Engineer: How does the starting design, an antibody Fv, sit on its target, a thioredoxin from Eubacteriales?

Target: MIEEIKNSEEFENEIKSNAIVFADFYATWCMPCKMMSGIIDEIAKEHQEVKFIKIDVDQNTELAIKYNVMSIPTMIIFKNGNTSKTFIGVTDKSEIIAEF

Starting design: VH: DVQLQESGPSLVKPSQTLSLTCSVTGDSIEYYFWSWIRKFPGNRLEYMGFVDYDGDTDYNPSLKSRISITRDTSKNQYYLDLNSVTTEDTATYYCANNALRYWGQGTLVTVSA VL: DIVLTQSPATLSVTPGNSVSLSCRASQSIGMDLHWYQQKSHESPRLLIKYASHSASGIPSRFSGSGSGTDFTLSINSVETEDFGMYFCQQGPTELPTFGGGTKLEIK

Backbone model:
């Protein structure tokens, strides 16, 4: 289950509360984002040690600006509250898993 | 790794329906978009369309209502039906996943009387 | 419908030399442009995704550049295993289309 983040407070709480967070910045009109969502769902099923969250950039413009999200999808891995890796565009499962 | 394999007839008569199966191993089709692409004699590639993990489809407008892409998640297979074929539909047909990273080996289908 | 025009149609090269292949889009596609290699009797192989990012396992002699409408695939020091067809592909932001291909052959 991928948790939808509704505001910056929820986002910061997830980053602080989990050793590894995978954040998916998306929009509902974005076909590549839909493609990526399927890949993320599969990864989440196999990797219970990672907290998966998603952020609708149209509803969370402050967060998109803060993390310099210039295109979607953009995925960011956080480790112990810090940005670890950023992926832009549809990204293979193996590339993502390698960064956990 | 994900592997894709096309199967179906190599010869189809004009006006009939071309039907192909893509069998997927190494991953479940329920998570991804699944595409059909064809390569004509002369090396021209044409994207035909996809079925997504919700069962929704989007097709190349040039193929209009002749094309149908469907899936069976219990068999981990997805399918191409192309109706009313002509000799212009002779091509090597490929199945492929999201982002067109993993492709099947291709199957040549000849449309001839 | 987004048309991709590849040039040249055929490129003859002596192994060891470097080459560049061109792909031009009929309208701006940002960086939603990908490059494939297809050798005889093989399936297409993804080389470069999103204009400039190497796919996993691709030799460093392959690189891509460009954005908008003009894109280039560069092969530094061509090896004998590199000849075959090269295709550019746009999408999936729009329904995918392919360029007509460039045949890379030994001189």
């Amino acid at each position: 289950m991928i948790e939808e983040i509704k505001n910056s407070e929820e986002f910061e709480n997830e980053i602080k509360s989990n050793a590894i967070v995978f954040a998916d910045f998306y929009a509902t009109w974005c076909m590549p984002c839909k493609m990526m969502s399927g890949i993320i769902d599969e990864i989440a099923k196999e990797h219970q040690e990672v907290k998966f969250i998603k952020i609708d950039v149209d509803q969370n413009t402050e967060l998109a600006i803060k993390y310099n999200v210039m295109s979607i999808p953009t995925m960011i891995i956080f480790k112990n509250g810090n940005t670890s890796k950023t992926f832009i565009g549809v990204t293979d499962k193996s590339e993502i898993i390698a960064e956990f | 790794d994900v592997q894709l394999q096309e199967s179906g007839p190599s010869l189809v008569k004009p006006s009939q329906t071309l039907s192909l199966t893509c069998s997927v191993t190494g991953d479940s089709i329920e998570y991804y978009f699944w595409s059909w692409i064809r390569k004509f004699p002369g090396n021209r590639l044409e994207y035909m369309g996809f079925v997504d993990y919700d069962g929704d489809t989007d097709y190349n407008p040039s193929l209009k209502s002749r094309i149908s892409i469907t899936r069976d998640t219990s068999k981990n297979q997805y399918y191409l039906d192309l109706n009313s074929v002509t000799t212009e539909d002779t091509a090597t047909y490929y199945c492929a996943n999201n982002a067109l990273r993993y492709w099947g080996q291709g199957t040549l289908v000849t449309v001839s009387a | 419908d987004i048309v991709l025009t590849q040039s040249p149609a055929t490129l003859s090269v002596t192994p060891g030399n470097s080459v560049s292949l061109s792909c031009r889009a009929s309208q701006s596609i940002g960086m939603d442009l990908h490059w494939y290699q297809q050798k005889s009797h093989e399936s297409p192989r993804l080389l470069i995704k999103y204009a400039s990012h190497s796919a996993s396992g691709i030799p460093s002699r392959f690189s891509g550049s460009g954005s908008g409408t003009d894109f280039t695939l560069s092969i530094n020091s061509v090896e004998t295993e590199d000849f075959g067809m090269y295709f550019c592909q746009q999408g999936p932001t729009e329904l995918p289309t392919f360029g007509g291909g460039t045949k890379l052959e030994i001189k």

Analyst: The complexes are computer models, so structures and binding outcomes are both predicted, not measured. Numbering runs sequentially along each chain.

Heavy-chain Y31 and Y32 lie against target I39, D41, E42 and K45. Heavy-chain F33 and F50 and light-chain P92 cover a nonpolar patch of target M31, P32 and M35, while light-chain Y50 meets the target loop at G89 and V90. Salt bridges join heavy-chain D52 and D54 to target K34, heavy-chain R101 to target D92, and light-chain K49 to target E95.

Engineer: How does a candidate with N to T at heavy-chain position 98 and Y to M at light-chain position 50 compare with the start?

Analyst: It outperforms it in predicted affinity and becomes the parent sequence, the base for further mutations. Threonine, in CDR-H3, rests on target M35, which asparagine only grazes. Methionine stays against target G89 but lacks tyrosine's hydrogen bond to the V90 backbone. Neither mutation can take sole credit.

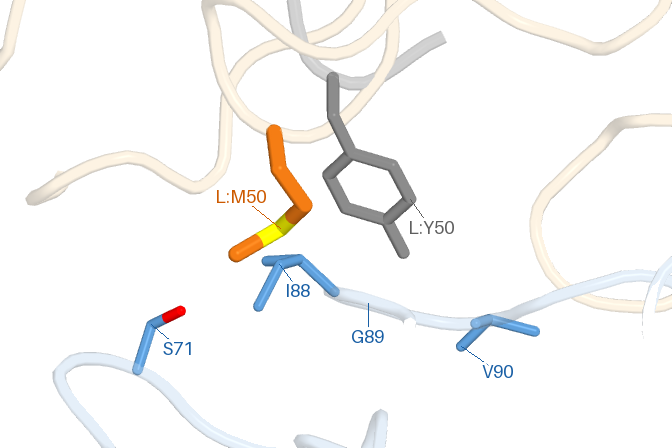
Light-chain Y to M at position 50 near target I88, G89 and V90, with the old side chain gray, the new orange and the target's residues blue. Only one of the repeated predictions is pictured each time, with dashes for its possible hydrogen bonds; a bond that most other predictions lack is treated as absent in the text.

Engineer: Is binding gained or reduced with K to T at light-chain position 49?

Analyst: Greatly reduced, in the prediction. In the parent sequence, this framework lysine hydrogen-bonds to target T91 and the V90 backbone. Threonine makes no lasting contact, probably because it is too short.

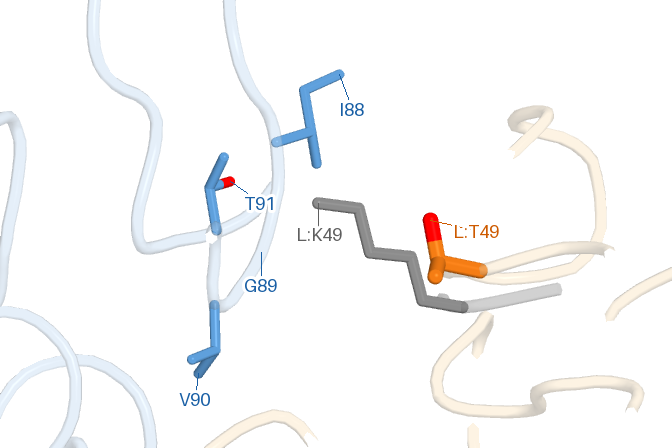
Light-chain K to T at position 49, near target V90 and T91.

Engineer: What does Y to N at heavy-chain position 31 do to the strength of the complex?

Analyst: It is predicted to weaken it. Tyrosine lies on target E42 and hydrogen-bonds to K45. Asparagine touches target G38 and bonds to E42 but misses K45, suggesting that reach and surface area matter here.

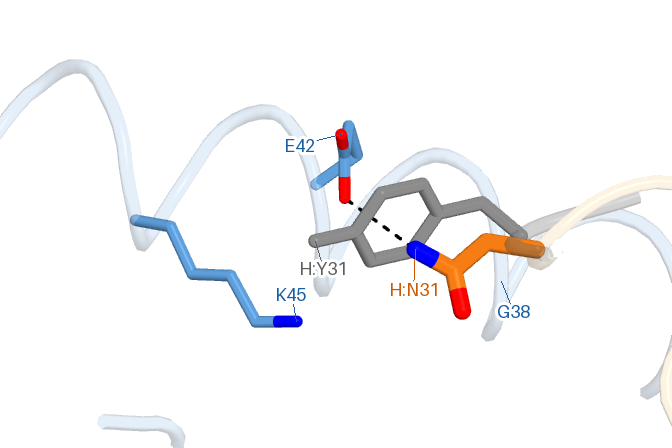
Heavy-chain Y to N at position 31, with target G38, E42 and K45.

Engineer: True or false: K to W at light-chain position 49 would cost some binding.

Analyst: True, and the predicted loss is large. The candidate has no reliable placement on the target, so contacts cannot explain it. Lysine's slender, charged side chain may be hard to replace.

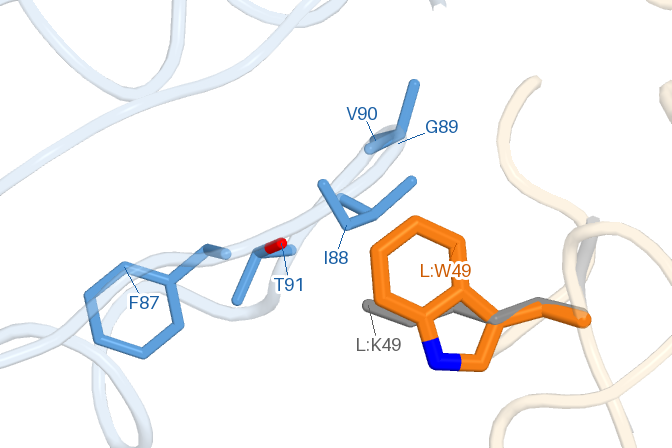
Light-chain K to W at position 49, overlaid on the earlier pose beside target V90 and T91.

Engineer: How does T to S at heavy-chain position 98 compare with the parent sequence?

Analyst: It falls short in predicted affinity. Serine lacks threonine's methyl group and only brushes target M35, so that small nonpolar contact appears useful.

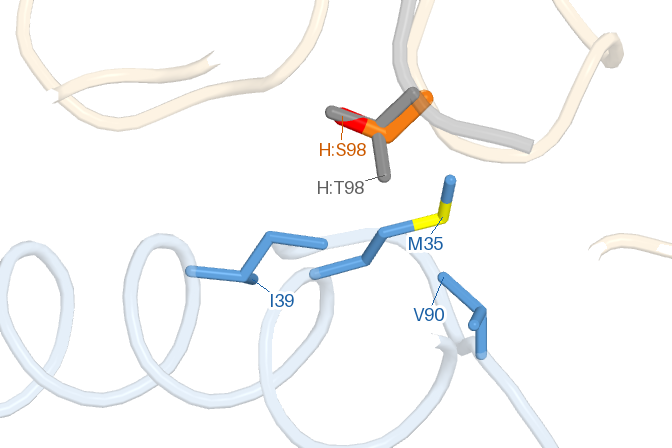
Heavy-chain T to S at position 98, with target M35, I39 and V90.

Engineer: Does P to E at light-chain position 92 raise or lower binding?

Analyst: It lowers predicted binding. Proline, in CDR-L3, nestles against target P32 and M35, whereas glutamate just skims M31 and P32. A charge probably suits this greasy patch poorly.

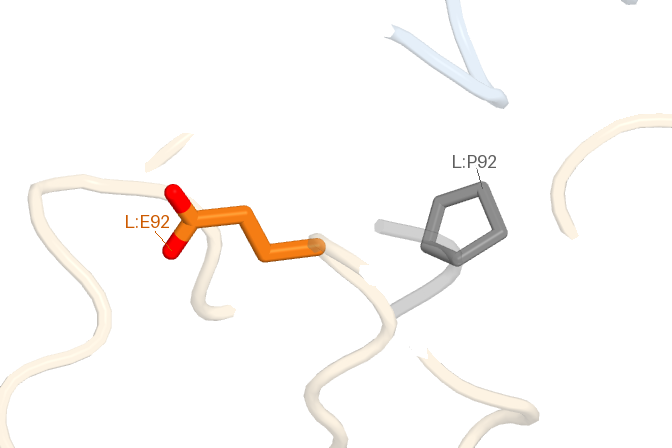
Light-chain P to E at position 92, with the old binder overlaid on the new pose.

Engineer: What does T to Y at heavy-chain position 98 do to the complex?

Analyst: It sharply weakens the modelled complex. Tyrosine leaves target M35 for I39, V90, D92 and a hydrogen bond to the K93 backbone, while heavy-chain A99 comes off target V90. Despite its new contacts, the ring may be too bulky here.

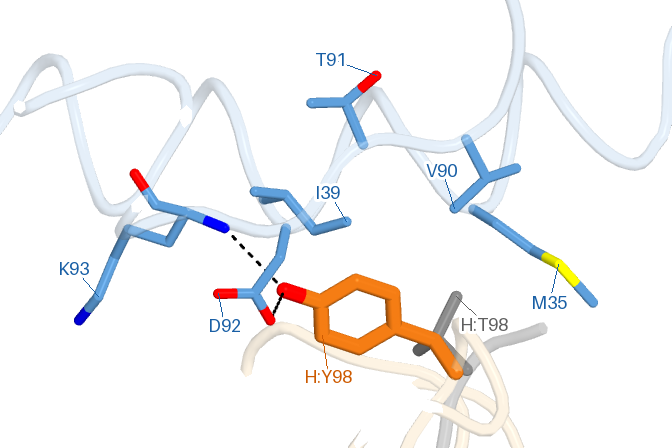
Heavy-chain T to Y at position 98, among target M35, I39, V90, D92 and K93.

Engineer: True or false: Y to L at heavy-chain position 31 would sacrifice binding.

Analyst: True, predicted binding drops. Leucine still lies on target E42 but loses the hydrogen bond to K45. As with asparagine, failing to reach that lysine may be the cost.

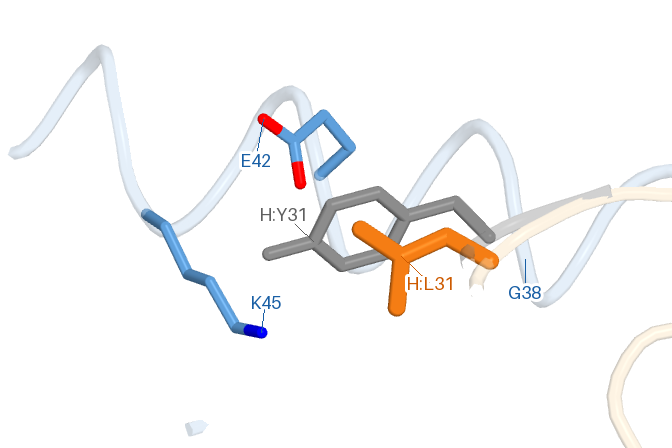
Heavy-chain Y to L at position 31, with target G38, E42 and K45.

Engineer: How do Y to W at heavy-chain position 31 and Y to H at heavy-chain position 53 together compare with the parent sequence?

Analyst: They surpass it in computed affinity, and both carry forward. Tryptophan spreads over target D41, E42 and K45, perhaps making up for tyrosine's hydrogen bond with broader contact. Histidine stays against target K34 but gives up G38 and the hydrogen bonds to S37 and the K34 backbone. The two effects cannot be separated.

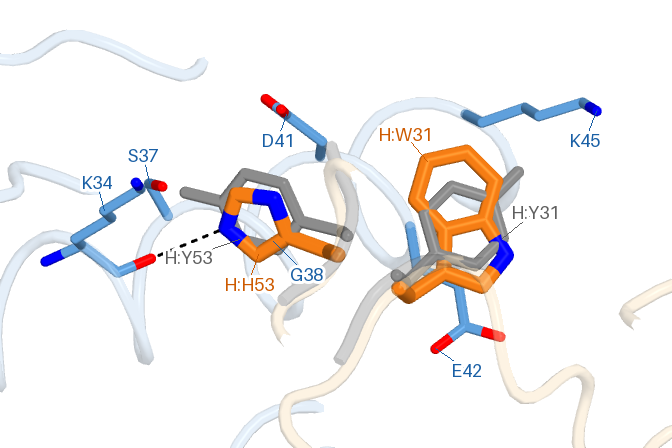
Heavy-chain Y to W at position 31 and Y to H at position 53, along target K34, D41, E42 and K45.

Engineer: Is binding gained or reduced with Y to I at heavy-chain position 32?

Analyst: The prediction is a steep reduction. Isoleucine retains target I39 but neither touches nor hydrogen-bonds to E42. Tyrosine probably suits this spot because its ring and hydroxyl serve both a nonpolar and an acidic neighbour.

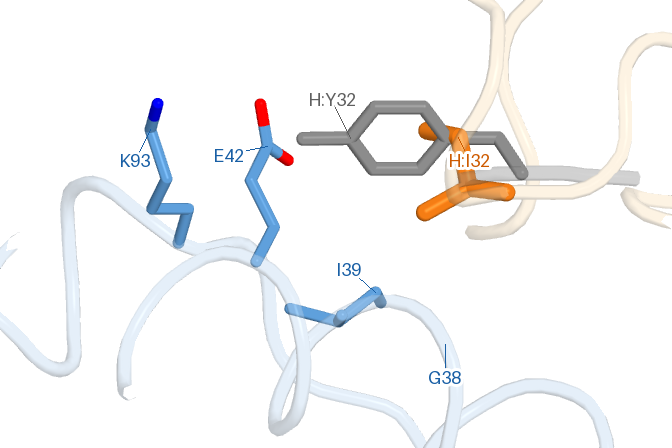
Heavy-chain Y to I at position 32, near target I39 and E42.

Engineer: How does R to Y at heavy-chain position 101 affect the strength of the complex?

Analyst: It is expected to weaken it. Tyrosine leans on target D92, but a neutral ring cannot reproduce arginine's salt bridge to that acid, a likely reason for the loss.

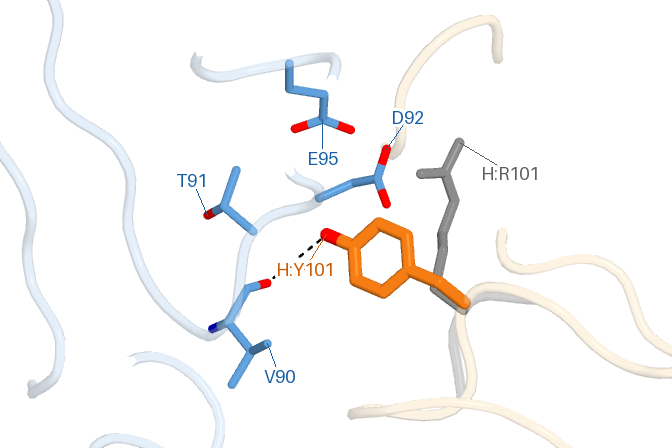
Heavy-chain R to Y at position 101, near target D92 and E95.

Engineer: True or false: F to T at heavy-chain position 33 would cost some binding.

Analyst: False; it gains predicted binding and joins the parent sequence. Phenylalanine touches target M31, K34 and M35, and threonine only M35. However, heavy-chain F50 now reaches target M35, heavy-chain D56 pairs with target K34, and heavy-chain W31 forms a backbone-to-backbone hydrogen bond with target I39. The smaller residue may let its neighbours settle closer.

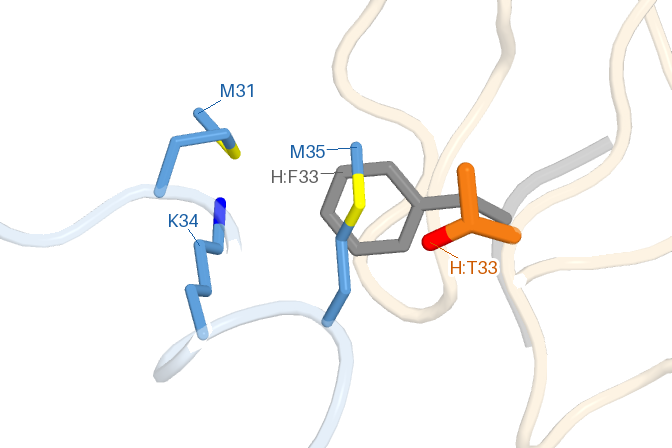
Heavy-chain F to T at position 33, with target M31, K34 and M35.

Engineer: How does a candidate with S to N at light-chain position 56 and T to I at light-chain position 93 compare?

Analyst: It trails the parent sequence in predicted affinity. Asparagine hardly meets target E95, like serine, and isoleucine sits on target P32, like threonine, so these contacts explain little. Losses elsewhere, including the salt bridge from light-chain K49 to target E95, cannot be pinned on either mutation.

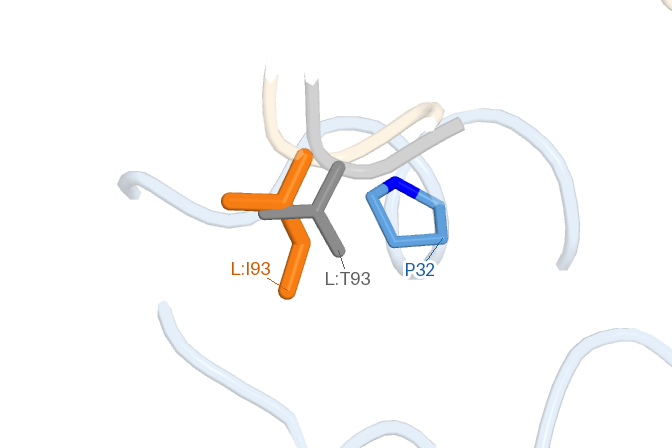
Light-chain T to I at position 93, beside target P32.

Engineer: Does binding rise or fall with D to E at heavy-chain position 27?

Analyst: It falls in the model. Both acids pair with target K93 and sit near the like charge of E42. The cause may be indirect, since heavy-chain N97 loses its hydrogen bond to target D92 and heavy-chain T98 leaves target I39.

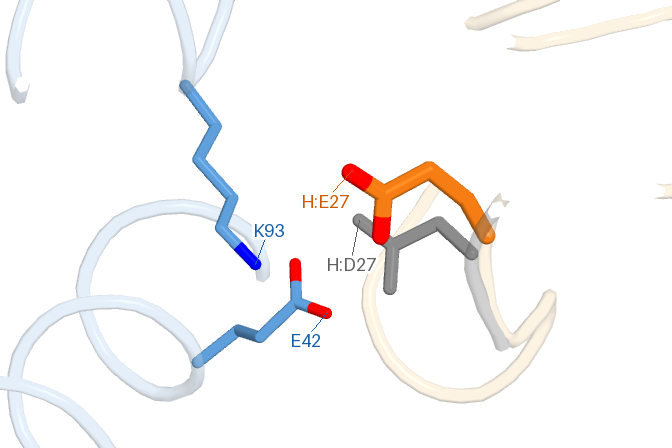
Heavy-chain D to E at position 27, with target E42 and K93.

Engineer: What does A to T at heavy-chain position 99 do to the complex?

Analyst: It strengthens the predicted complex and is kept. Alanine scarcely reaches target V90 and D92, while threonine fits against V90, T91 and D92 and hydrogen-bonds to the aspartate. That apparently outweighs losses such as the salt bridge from heavy-chain R101 to target D92.

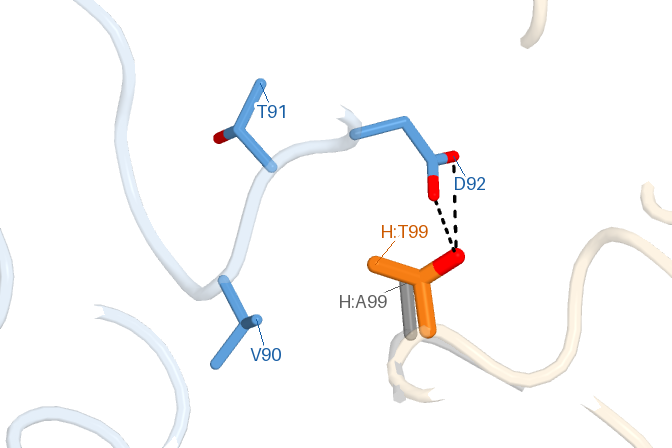
Heavy-chain A to T at position 99, with target V90, T91 and D92.

Engineer: True or false: P to L at light-chain position 92 would give up binding.

Analyst: True, a large loss is predicted. Leucine leaves target P32 and M35 and merely grazes I72. Since glutamate also does worse, proline's compact, rigid shape probably matters beyond its nonpolar character.

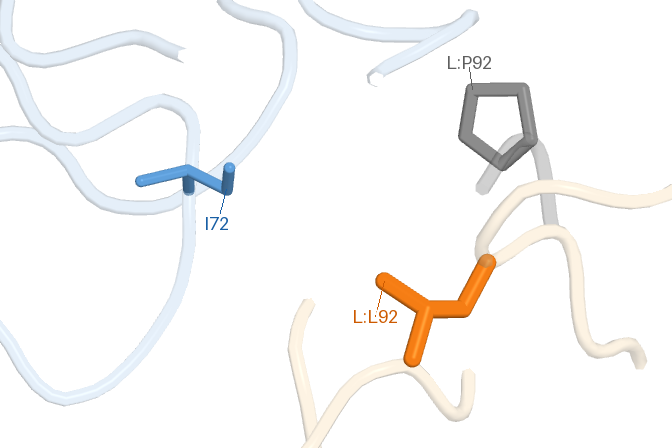
Light-chain P to L at position 92 near target I72, with the old binder overlaid on the new pose.

Engineer: How does reverting T to A at heavy-chain position 99 and M to Y at light-chain position 50 compare with the parent sequence?

Analyst: It falls far short in predicted affinity. Alanine retains only a faint touch on target D92. Tyrosine regains its hydrogen bond to the target V90 backbone but lacks methionine's contact with I88. Both mutations may contribute.

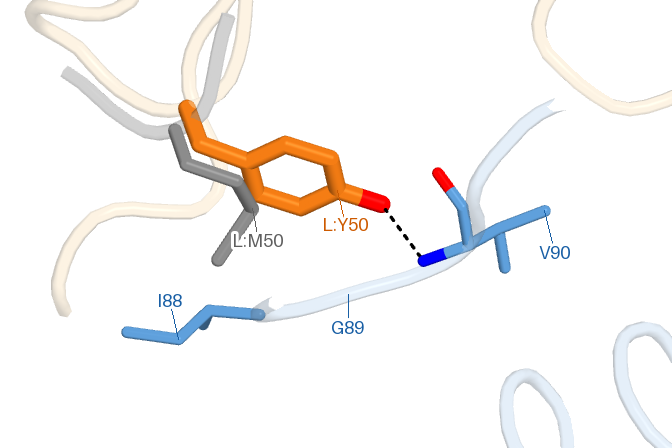
Light-chain M to Y at position 50, with target I88, G89 and V90.

Engineer: Is binding gained or reduced with T to R at heavy-chain position 99?

Analyst: Predicted binding is much reduced. No dependable binding arrangement emerges, leaving no new contacts to interpret. Arginine may be too long for the space threonine occupies beside target V90, T91 and D92.

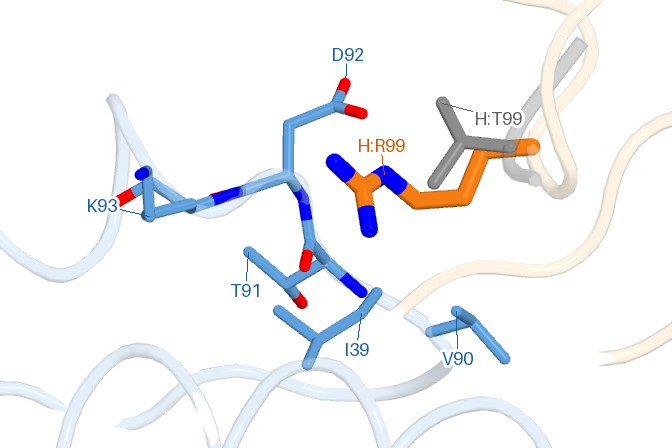
Heavy-chain T to R at position 99, overlaid on the earlier pose near target V90, T91 and D92.

Engineer: Which design comes out best overall?

Analyst: The one with heavy-chain W31, T33, H53, T98 and T99 and light-chain M50. It is predicted to bind far better than the start, and its interface is modelled with confidence.

Final design: VH: DVQLQESGPSLVKPSQTLSLTCSVTGDSIEWYTWSWIRKFPGNRLEYMGFVDHDGDTDYNPSLKSRISITRDTSKNQYYLDLNSVTTEDTATYYCANTTLRYWGQGTLVTVSA VL: DIVLTQSPATLSVTPGNSVSLSCRASQSIGMDLHWYQQKSHESPRLLIKMASHSASGIPSRFSGSGSGTDFTLSINSVETEDFGMYFCQQGPTELPTFGGGTKLEIK

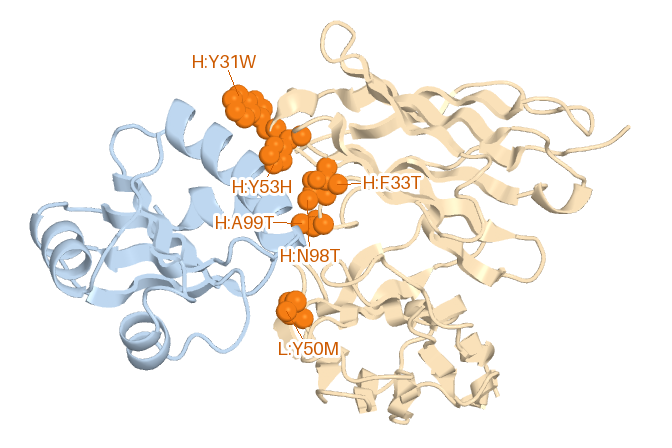
The final complex, with the target pale blue, the binder pale orange and side chains that differ from the start as orange spheres.

Engineer: What does this target want from a binder?

Analyst: Along target I39 to K45, the predictions favor large aromatics: tyrosine at heavy-chain 32, and tryptophan at heavy-chain 31, though that is seen only alongside heavy-chain H53. Around target M35 they favor compact residues, namely threonine at heavy-chain 33 and 98 and proline at light-chain 92. Along target I88 to D92, they favor threonine at heavy-chain 99 for its fit and hydrogen bond and, less certainly, methionine at light-chain 50.

The favored design also matches charges, with heavy-chain D52, D54 and D56 around target K34, heavy-chain D27 at target K93, and light-chain K49 at target E95. It keeps heavy-chain R101, although that salt bridge is absent from the final model.

The predictions argue against smaller side chains at heavy-chain 31 and 32, bulky ones at heavy-chain 98 and 99, trimming either of those two threonines, and replacing light-chain K49 or P92.